# Designing a Nanobody Against the Sigma Factor SigV

The target is the RNA polymerase sigma factor SigV from *Sedimentisphaera*, possibly a single domain of it.

Target sequence: MKRKTEDSDTKLFLNLVTQNQRLVFRYILSIVPNYSDAEDIYQDTVTSLWEKFDKFERDSSFTAWACVTAKYKALQFIRKSRKSKLVFDDDILELLSGEQDSPELKRINGILKECIDQLQYGFAQLIEMRYQKGWTVKKIASFYGKSIHTIYRRLNNIHLVLLSCIERKM

The binder is a nanobody, numbered sequentially along the chain shown.

Starting design: QVQLAESGGGLVQPGGSLRLSCSASGGIDRIDYVGWYRQAPGKQRELVASIMSGGIVYTNYADSVKGRFTISRDNVEKRVYLEMNNLKPEDTAVYYCNAITEAGNYWGQGTQVTVSS

This is the structural model for those sequences.
Amino acid sequence: MKRKTEDSDTKLFLNLVTQNQRLVFRYILSIVPNYSDAEDIYQDTVTSLWEKFDKFERDSSFTAWACVTAKYKALQFIRKSRKSKLVFDDDILELLSGEQDSPELKRINGILKECIDQLQYGFAQLIEMRYQKGWTVKKIASFYGKSIHTIYRRLNNIHLVLLSCIERKM
Amino acid sequence: QVQLAESGGGLVQPGGSLRLSCSASGGIDRIDYVGWYRQAPGKQRELVASIMSGGIVYTNYADSVKGRFTISRDNVEKRVYLEMNNLKPEDTAVYYCNAITEAGNYWGQGTQVTVSS
């Protein structure tokens, strides 16, 4: 049975986006920890995915494709922002996730653990809440009784401190 | 343009181990998504394991390989590995590396893994 390409593609696309919306948004937040910016990046991502959907390989992972597209858009946003000099380094973010499958990554993860141990106690808690427990910045801000802006500023400062520490020990 | 090359396949007895390796060329040192897929004769290609880099790193495993297979990334050697332990005859398949970048979706040529007495 043959369906019209536009109608079937639109229906499939909407189903795939809906099924992956929360995961893709959380992925964007892990790169750009600002809810309003993440919303803008998400909308840009969905638009780009739709524009290219006719070229999407149906036997591959839509989730992977959506997240790769979202990361590209997030990195473009960071570069254009100019307000933030902090750029997430994928290697540092991988180390924060606890990936430990190669001897080189095990060594770097050991350095990261040393650097995290040197952080002030409150900074180490923030890293745990944000990246290991997966809390939103809004939830963290509520927990501390602080503004969302304050939590973003603290996270950015921690990332700079960790990057500097890791570079010194490498 | 990304070109992928798999290695590490072969014949092994049940209970044995193999390590598959995927490398990439084409000027980009980092790949955001790498997945290992497998296809047995007469069956559809299925995801075995994947690794996604971003703000955090996600790994994902098929239920049939959890606890036996481990995917990892080596950014110095620019390789993604699939460590396969306690191999079973059901693991017999052609294993493909898949990479997804902002520029495209890429597949390797495949490497045969055969688990037989």
């Amino acid at each position: 049975m043959k369906r019209k390409t536009e109608d079937s593609d639109t229906k499939l696309f909407l189903n795939l986006v809906t099924q992956n919306q929360r995961l893709v948004f959380r992925y964007i937040l892990s790169i750009v920890p600002n809810y309003s910016d993440a919303e803008d990046i998400y909308q840009d991502t969905v638009t780009s995915l739709w524009e290219k959907f006719d070229k999407f390989e149906r036997d591959s992972s839509f989730t992977a494709w959506a997240c790769v597209t979202a990361k590209y858009k997030a990195l473009q946003f960071i570069r254009k922002s100019r307000k933030s000099k902090l750029v997430f380094d994928d290697d540092i973010l991988e180390l924060l996730s606890g990936e430990q499958d190669s001897p080189e990554l095990k060594r770097i993860n050991g350095i990261l653990k040393e650097c995290i141990d040197q952080l002030q106690y409150g900074f180490a808690q923030l890293i745990e809440m944000r990246y290991q427990k997966g809390w939103t910045v809004k939830k963290i801000a509520s927990f501390y009784g602080k503004s969302i802006h304050t939590i973003y500023r603290r996270l950015n400062n921690i990332h700079l401190v960790l990057l500097s520490c890791i570079e010194r020990k490498m | 343009q990304v070109q992928l090359a798999e290695s590490g396949g072969g014949l092994v007895q049940p209970g044995g181990s193999l390590r598959l390796s995927c490398s990439a060329s084409g000027g980009i040192d980092r790949i955001d998504y790498v997945g290992w897929y497998r296809q047995a004769p007469g069956k559809q290609r299925e995801l075995v394991a994947s690794i996604m880099s971003g703000g955090i790193v996600y790994t994902n495993y098929a239920d049939s390989v959890k606890g036996r297979f481990t995917i990892s990334r080596d950014n110095v050697e620019k390789r993604v590995y699939l460590e396969m332990n306690n191999l079973k005859p059901e693991d017999t398949a052609v294993y493909y590396c898949n990479a997804i970048t902002e520029a495209g979706n890429y597949w390797g040529q495949g490497t045969q893994v055969t688990v037989s007495s």

The structures here are computer models, and each statement about binding is a prediction drawn from them, not a measurement.

## CDR3 and the E57–S60 loop

The first candidate, T101G/N105H, altered two CDR3 residues of the starting design. T101 made only marginal contact with the target's V68, while N105 hydrogen-bonded to the target's E57 and S60. We would call T101G/N105H a clear loser for binding the target, as predicted. The model gave no trustworthy placement for the variant, so its new contacts cannot be read. Histidine is bulkier than asparagine and may have fitted poorly beside the loop, but the two changes were not separated. The starting design remained the best.

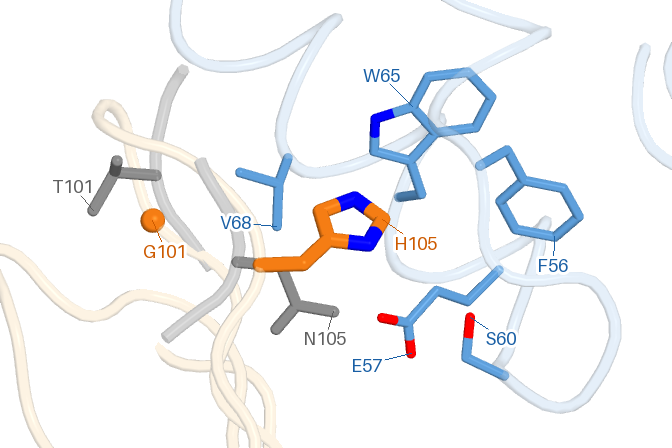
T101G/N105H near the target's F56, E57, S60, W65 and V68, with the old side chains gray, the new ones orange and the target's residues blue. In every panel, a dashed line is a polar contact in that particular model; some don't hold up in repeat predictions, and the text doesn't count them.

## CDR2 over the Y27 helix

The next candidate, S53G, was also built on the starting design. In CDR2, the backbone of S53 hydrogen-bonded to the target's Y27. The affinity of the S53G variant, set against the best design so far, was predicted to come out behind. The pose shifted and G53 kept no lasting contact. Elsewhere, R45 gained a salt bridge with the target's D59, but Y58 came off Y27, I100 came off V68, and N105 lost its hydrogen bond to E57. Glycine's extra flexibility may have loosened the loop. The change was dropped.

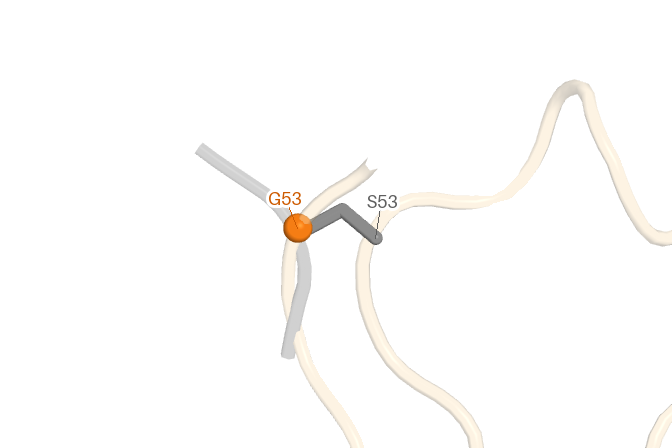
S53G, with the old binder laid onto the new pose and no target residue close enough to be drawn.

G54I/V57I came next, again on the starting design. G54 lightly touched the target's Y27, S30, I31 and K71; V57 had no steady contact. After G54I/V57I, the binder was predicted to hold on to the target more tightly than the best design so far. I54 now packed against L23, Y27 and C67, while I57 still touched nothing steadily. The pose shifted: Y33 and I100 reached S61, and R45 paired with D59, although D32 lost its packing on K71 and the backbone bond from S53 to Y27 disappeared. An oily side chain probably suits this largely apolar patch, though V57I's share is unknown. Both changes were carried forward.

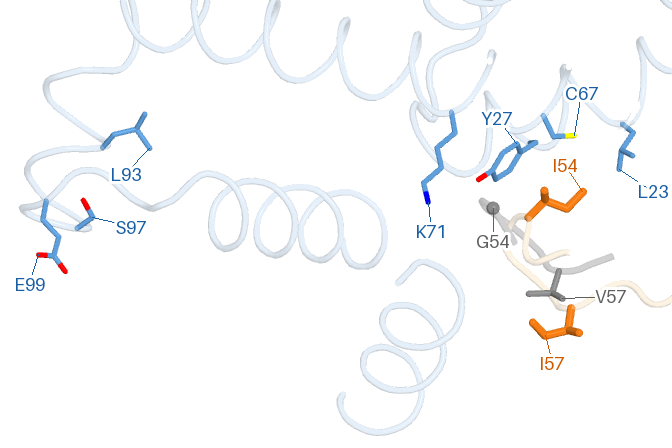
G54I/V57I beside the target's L23, Y27, C67 and K71.

The candidate Y33H/I56P joined a CDR1 change to a CDR2 change. In the best design so far, Y33 packed on the target's S61 and A64, and I56 just grazed R168. With Y33H/I56P, this binder was predicted to grip the target much worse. No reliable pose emerged. Proline restricts the backbone and histidine is smaller and more polar than tyrosine, so either could have done harm; the pair does not say which. Neither was kept.

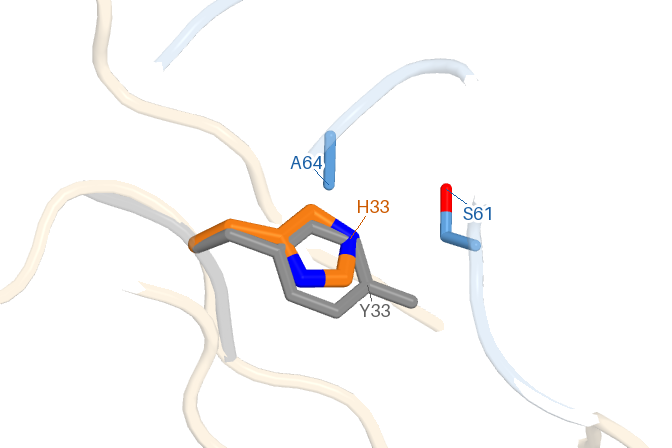
Y33H, from the Y33H/I56P candidate, laid onto the earlier design's pose near the target's S61 and A64.

G55Q replaced a CDR2 glycine that made slight contact with the target's Y27. Once G55Q was made, the interaction with the target was predicted to be undermined. Q55 did find partners, hydrogen-bonding to S30 and packing on V161, but the pose shifted and I54 lost its packing on L23. The larger side chain may have pushed the loop away from a better fit. The best design stayed as it was.

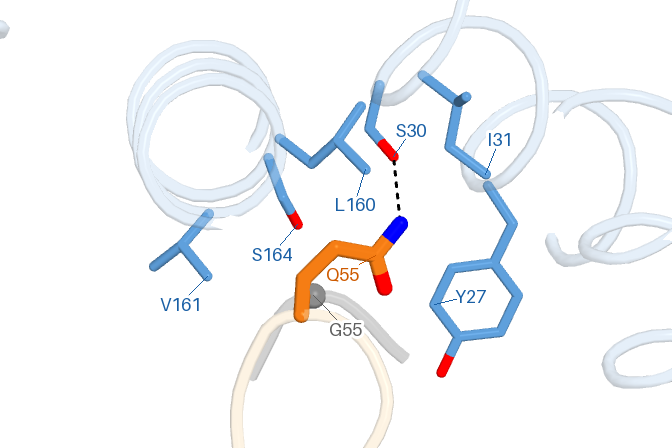
G55Q, with the old binder laid onto the new pose, near the target's Y27, S30, I31 and V161.

G55V tested an apolar residue in place of the same glycine, with its light touch on Y27. It was the G55V variant whose binding to the target was assessed here, and that binding was predicted to be far weaker than that of the best design so far. The model offered no dependable pose. As with glutamine, crowding is a plausible cause, since any side chain is bulkier than glycine's hydrogen. This change was also set aside.

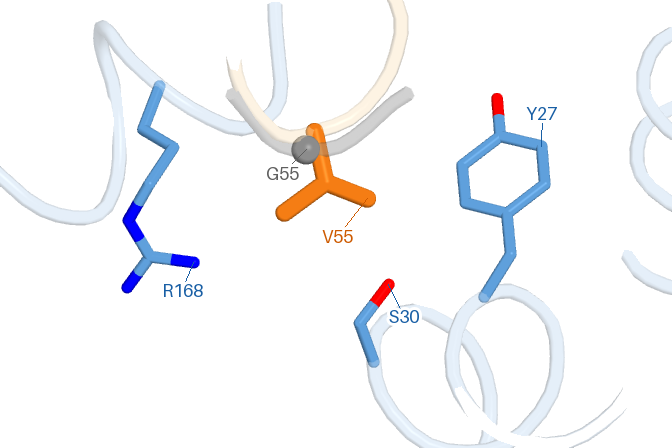
G55V, laid onto the earlier design's pose, near the target's Y27, S30 and R168.

I56Y returned to the CDR2 residue that grazed the target's R168. We would call I56Y a predicted winner for binding the target. Yet Y56 itself only brushed L23. Elsewhere, M52 regained packing on C67 while I100 lost its packing on W65. These modest exchanges do not really explain the gain. I56Y joined G54I/V57I in the best design.

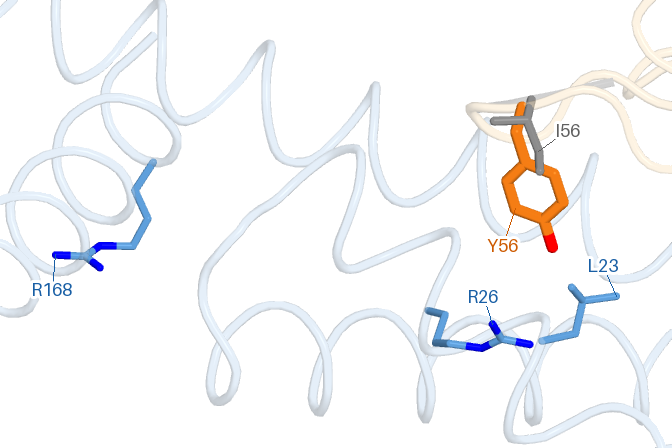
I56Y near the target's L23, R26 and R168.

## CDR3, CDR1 and the middle of the interface

E102G removed the side chain of a CDR3 residue that packed on the target's Y72. The affinity of the E102G variant, set against the best design so far, was predicted to come out behind. The pose shifted, and G102 had only a faint contact with V68. Glycine has no side chain with which to cover Y72, which probably accounts for some of the loss. E102 was retained.

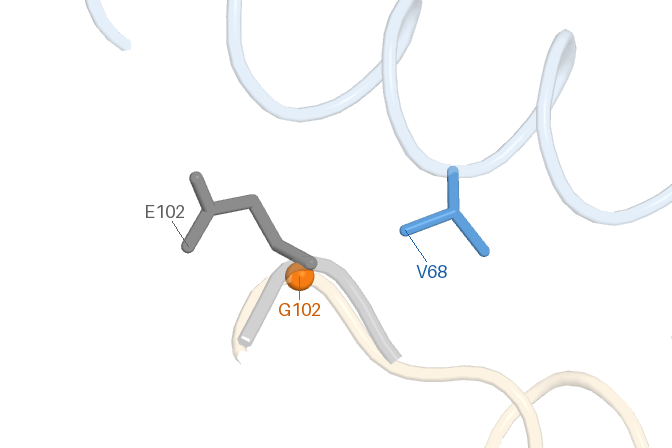
E102G, with the old binder laid onto the new pose, near the target's V68.

D32Q/Y33D changed two neighbors in CDR1. D32 formed a salt bridge with the target's K71, and Y33 packed on S61 and A64. After D32Q/Y33D, the binder was predicted to hold on to the target far more loosely than the best design so far. No pose could be trusted. Glutamine carries no charge to pair with K71, and aspartate lacks tyrosine's ring, but the two effects cannot be told apart. Both original residues stayed.

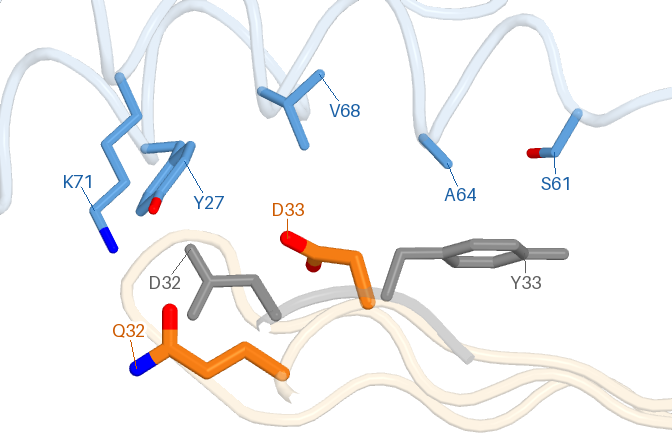
D32Q/Y33D, laid onto the earlier design's pose, near the target's S61, A64, V68 and K71.

N105D came back to the asparagine that hydrogen-bonded to the target's E57 and S60. With N105D, this binder was predicted to grip the target much worse. D105 was hardly idle: it packed on F56, E57 and S60, and its side chain hydrogen-bonded to the backbone of E57. But the pose shifted, and M52 lost C67. A likely reason is repulsion, since the change sets a negative charge beside acidic E57. Asparagine was kept.

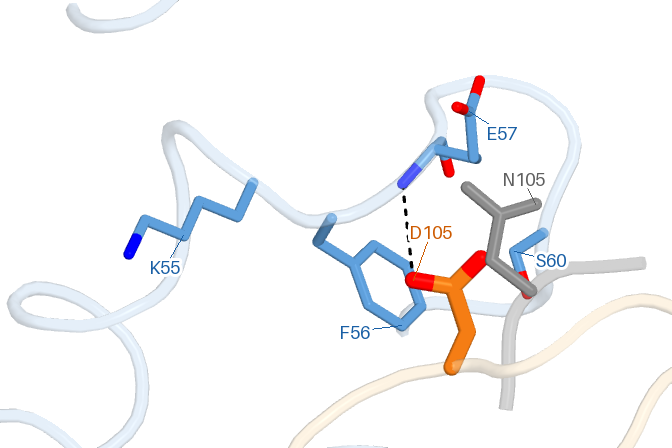
N105D near the target's K55, F56, E57 and S60.

N105Q kept the amide of that same asparagine but lengthened the side chain. Once N105Q was made, the interaction with the target was predicted to be severely undermined. Q105 packed on E57 but lost the hydrogen bonds to E57 and S60. The pose shifted, I54 came off L23, and I100 gained packing on W65. The extra length probably put the amide out of place. N105 stayed.

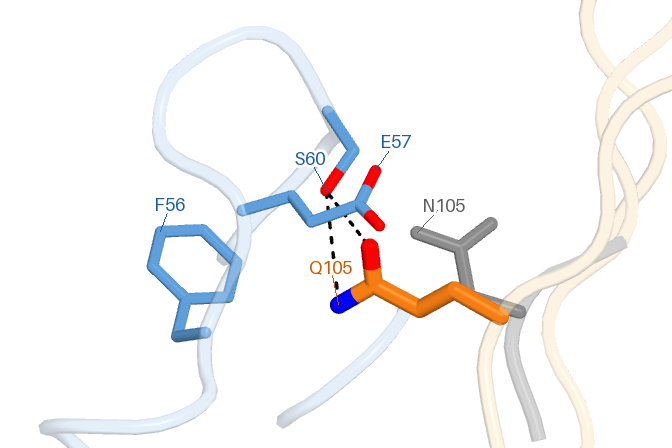
N105Q near the target's F56, E57 and S60.

Y33F removed only the hydroxyl from the CDR1 tyrosine that packed on the target's S61 and A64. It was the Y33F variant whose binding to the target was assessed here, and that binding was predicted to be far weaker than that of the best design so far. F33 packed on Y27, A64, C67 and V68, but no longer on S61. The lost hydroxyl may matter, yet Y33 had shown no hydrogen bond, so the contacts leave the size of the drop unexplained. Y33 was retained.

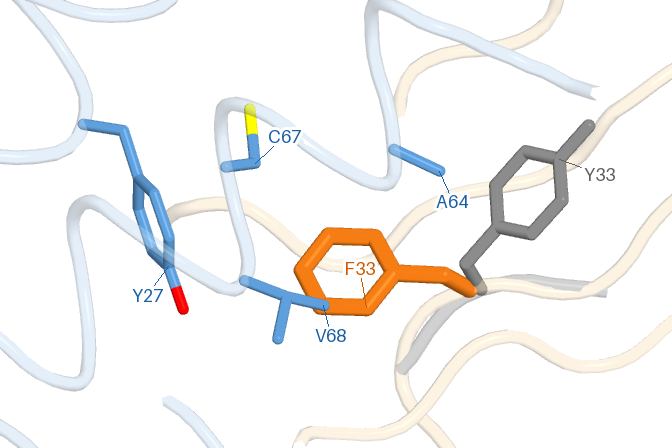
Y33F, with the old binder laid onto the new pose, near the target's Y27, A64, C67 and V68.

## CDR2 between the helices

I54G restored the original glycine where I54 packed on the target's L23, Y27 and C67, leaving I56Y and V57I in place. We would call I54G a heavy loser for binding the target, as predicted. G54 only skimmed Y27, S30 and I31. The pose shifted: D32 packed on K71 and the backbone of S53 again bonded to Y27, but Y33 lost S61 and Y37 lost its contacts with S60 and S61. The missing apolar side chain is the likeliest cause. I54 stayed.

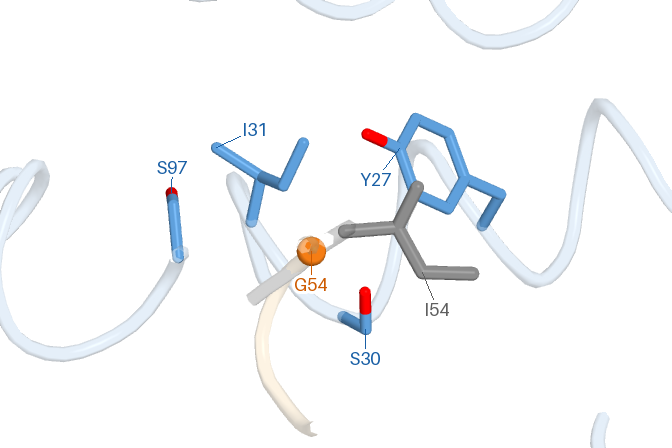
I54G, with the old binder laid onto the new pose, near the target's Y27, S30 and I31.

I54R/I100S altered that isoleucine together with I100 of CDR3, which packed on the target's A64. The affinity of the I54R/I100S variant, set against the best design so far, was predicted to come out far behind. The model reached no credible pose. Both changes put polar groups where oily ones had packed, a probable handicap, though their shares cannot be divided. Neither was adopted.

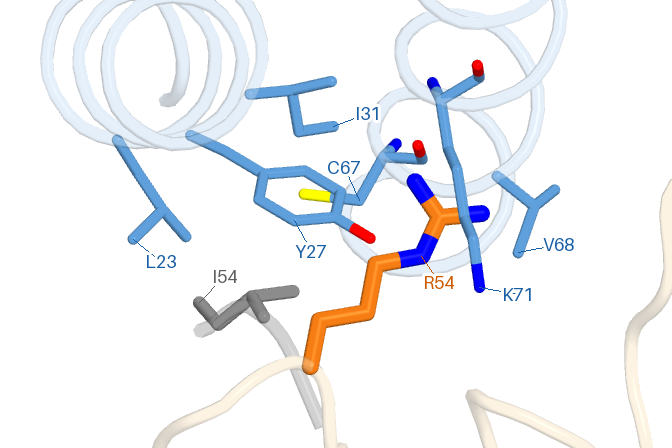
I54R, from the I54R/I100S candidate, laid onto the earlier design's pose near the target's L23, Y27, C67 and K71.

S53R placed a long, positively charged side chain where S53 had only lightly touched the target's Y27. After S53R, the binder was predicted to hold on to the target more tightly than the best design so far. The side chain of R53 hydrogen-bonded to the backbone of E167. Its greater length probably let it reach a part of the target that serine could not. S53R was carried forward.

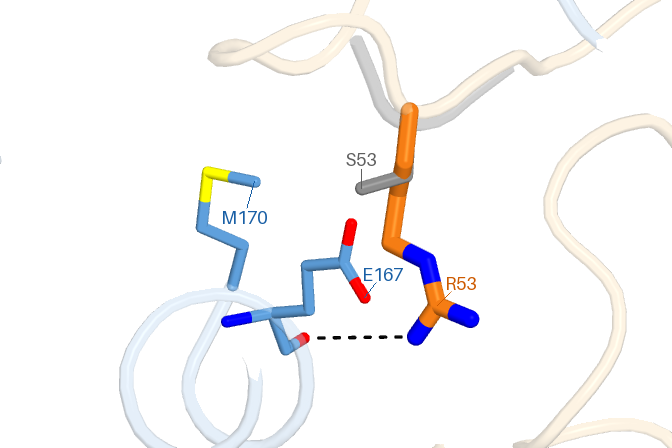
S53R, with the old binder laid onto the new pose, near the target's E167 and M170.

I54G was then made again, this time alongside R53; I54 still packed on the target's L23, Y27 and C67. With I54G, this binder was predicted to grip the target much worse. The pose shifted and G54 kept only glancing contacts. D32 packed on K71, and the backbone of R53 bonded to Y27, but Y33 lost S61 and I100 lost A64. As before, the loss of apolar packing is the simplest explanation. I54 remained.

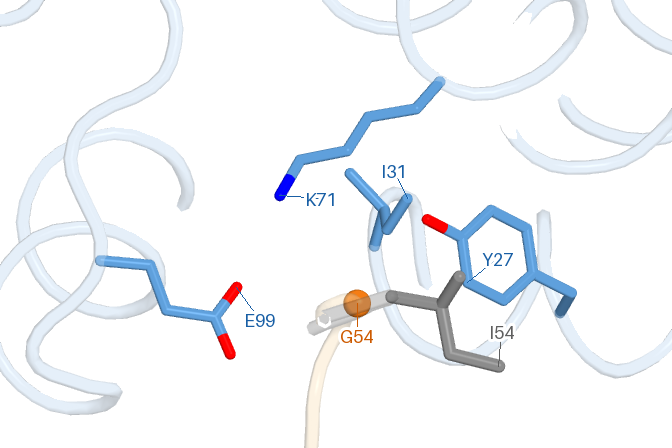
I54G in the presence of R53, with the old binder laid onto the new pose, near the target's Y27, I31 and K71.

## The assembled interface

The overall best design carries S53R, G54I, I56Y and V57I, and is predicted to bind far better than the starting design.

Final design: QVQLAESGGGLVQPGGSLRLSCSASGGIDRIDYVGWYRQAPGKQRELVASIMRIGYIYTNYADSVKGRFTISRDNVEKRVYLEMNNLKPEDTAVYYCNAITEAGNYWGQGTQVTVSS

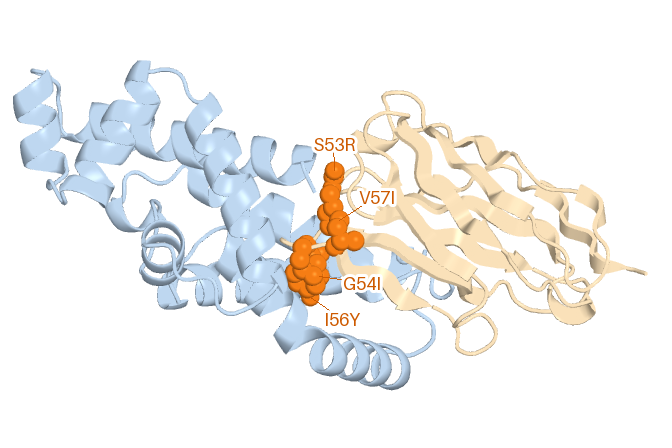
The whole final complex, with the target pale blue, the binder pale orange and the side chains that differ from the start shown as orange spheres.

## What this target wants from a binder

The predictions favor an apolar side chain at position 54, packed against the target's L23, Y27 and C67. Returning to glycine was costly with either serine or arginine at 53. At 53, they favor a long, polar arginine that reaches the backbone of E167, and disfavor glycine. Position 55 is best left as glycine, since both larger residues tried there fared worse. Tyrosine at 56 helped for reasons the contacts do not show, and isoleucine at 57 came only with G54I, so its value is unproven.

In CDR3, N105 should stay: aspartate and glutamine each failed alone, which points to a need for a neutral side chain of just that length beside E57 and S60. E102 is worth keeping over Y72. An apolar residue at 100 seems sensible near A64 and W65, though it was tested only together with I54R. In CDR1, the predictions favor tyrosine at 33, where even phenylalanine did badly. An acidic residue at 32 makes sense opposite K71, but its replacement was never tried alone.

Above all, avoid added bulk at 55, lost apolar packing at 54 and negative charge beside E57. New contacts alone are no guarantee: several variants gained some and were still predicted to bind worse.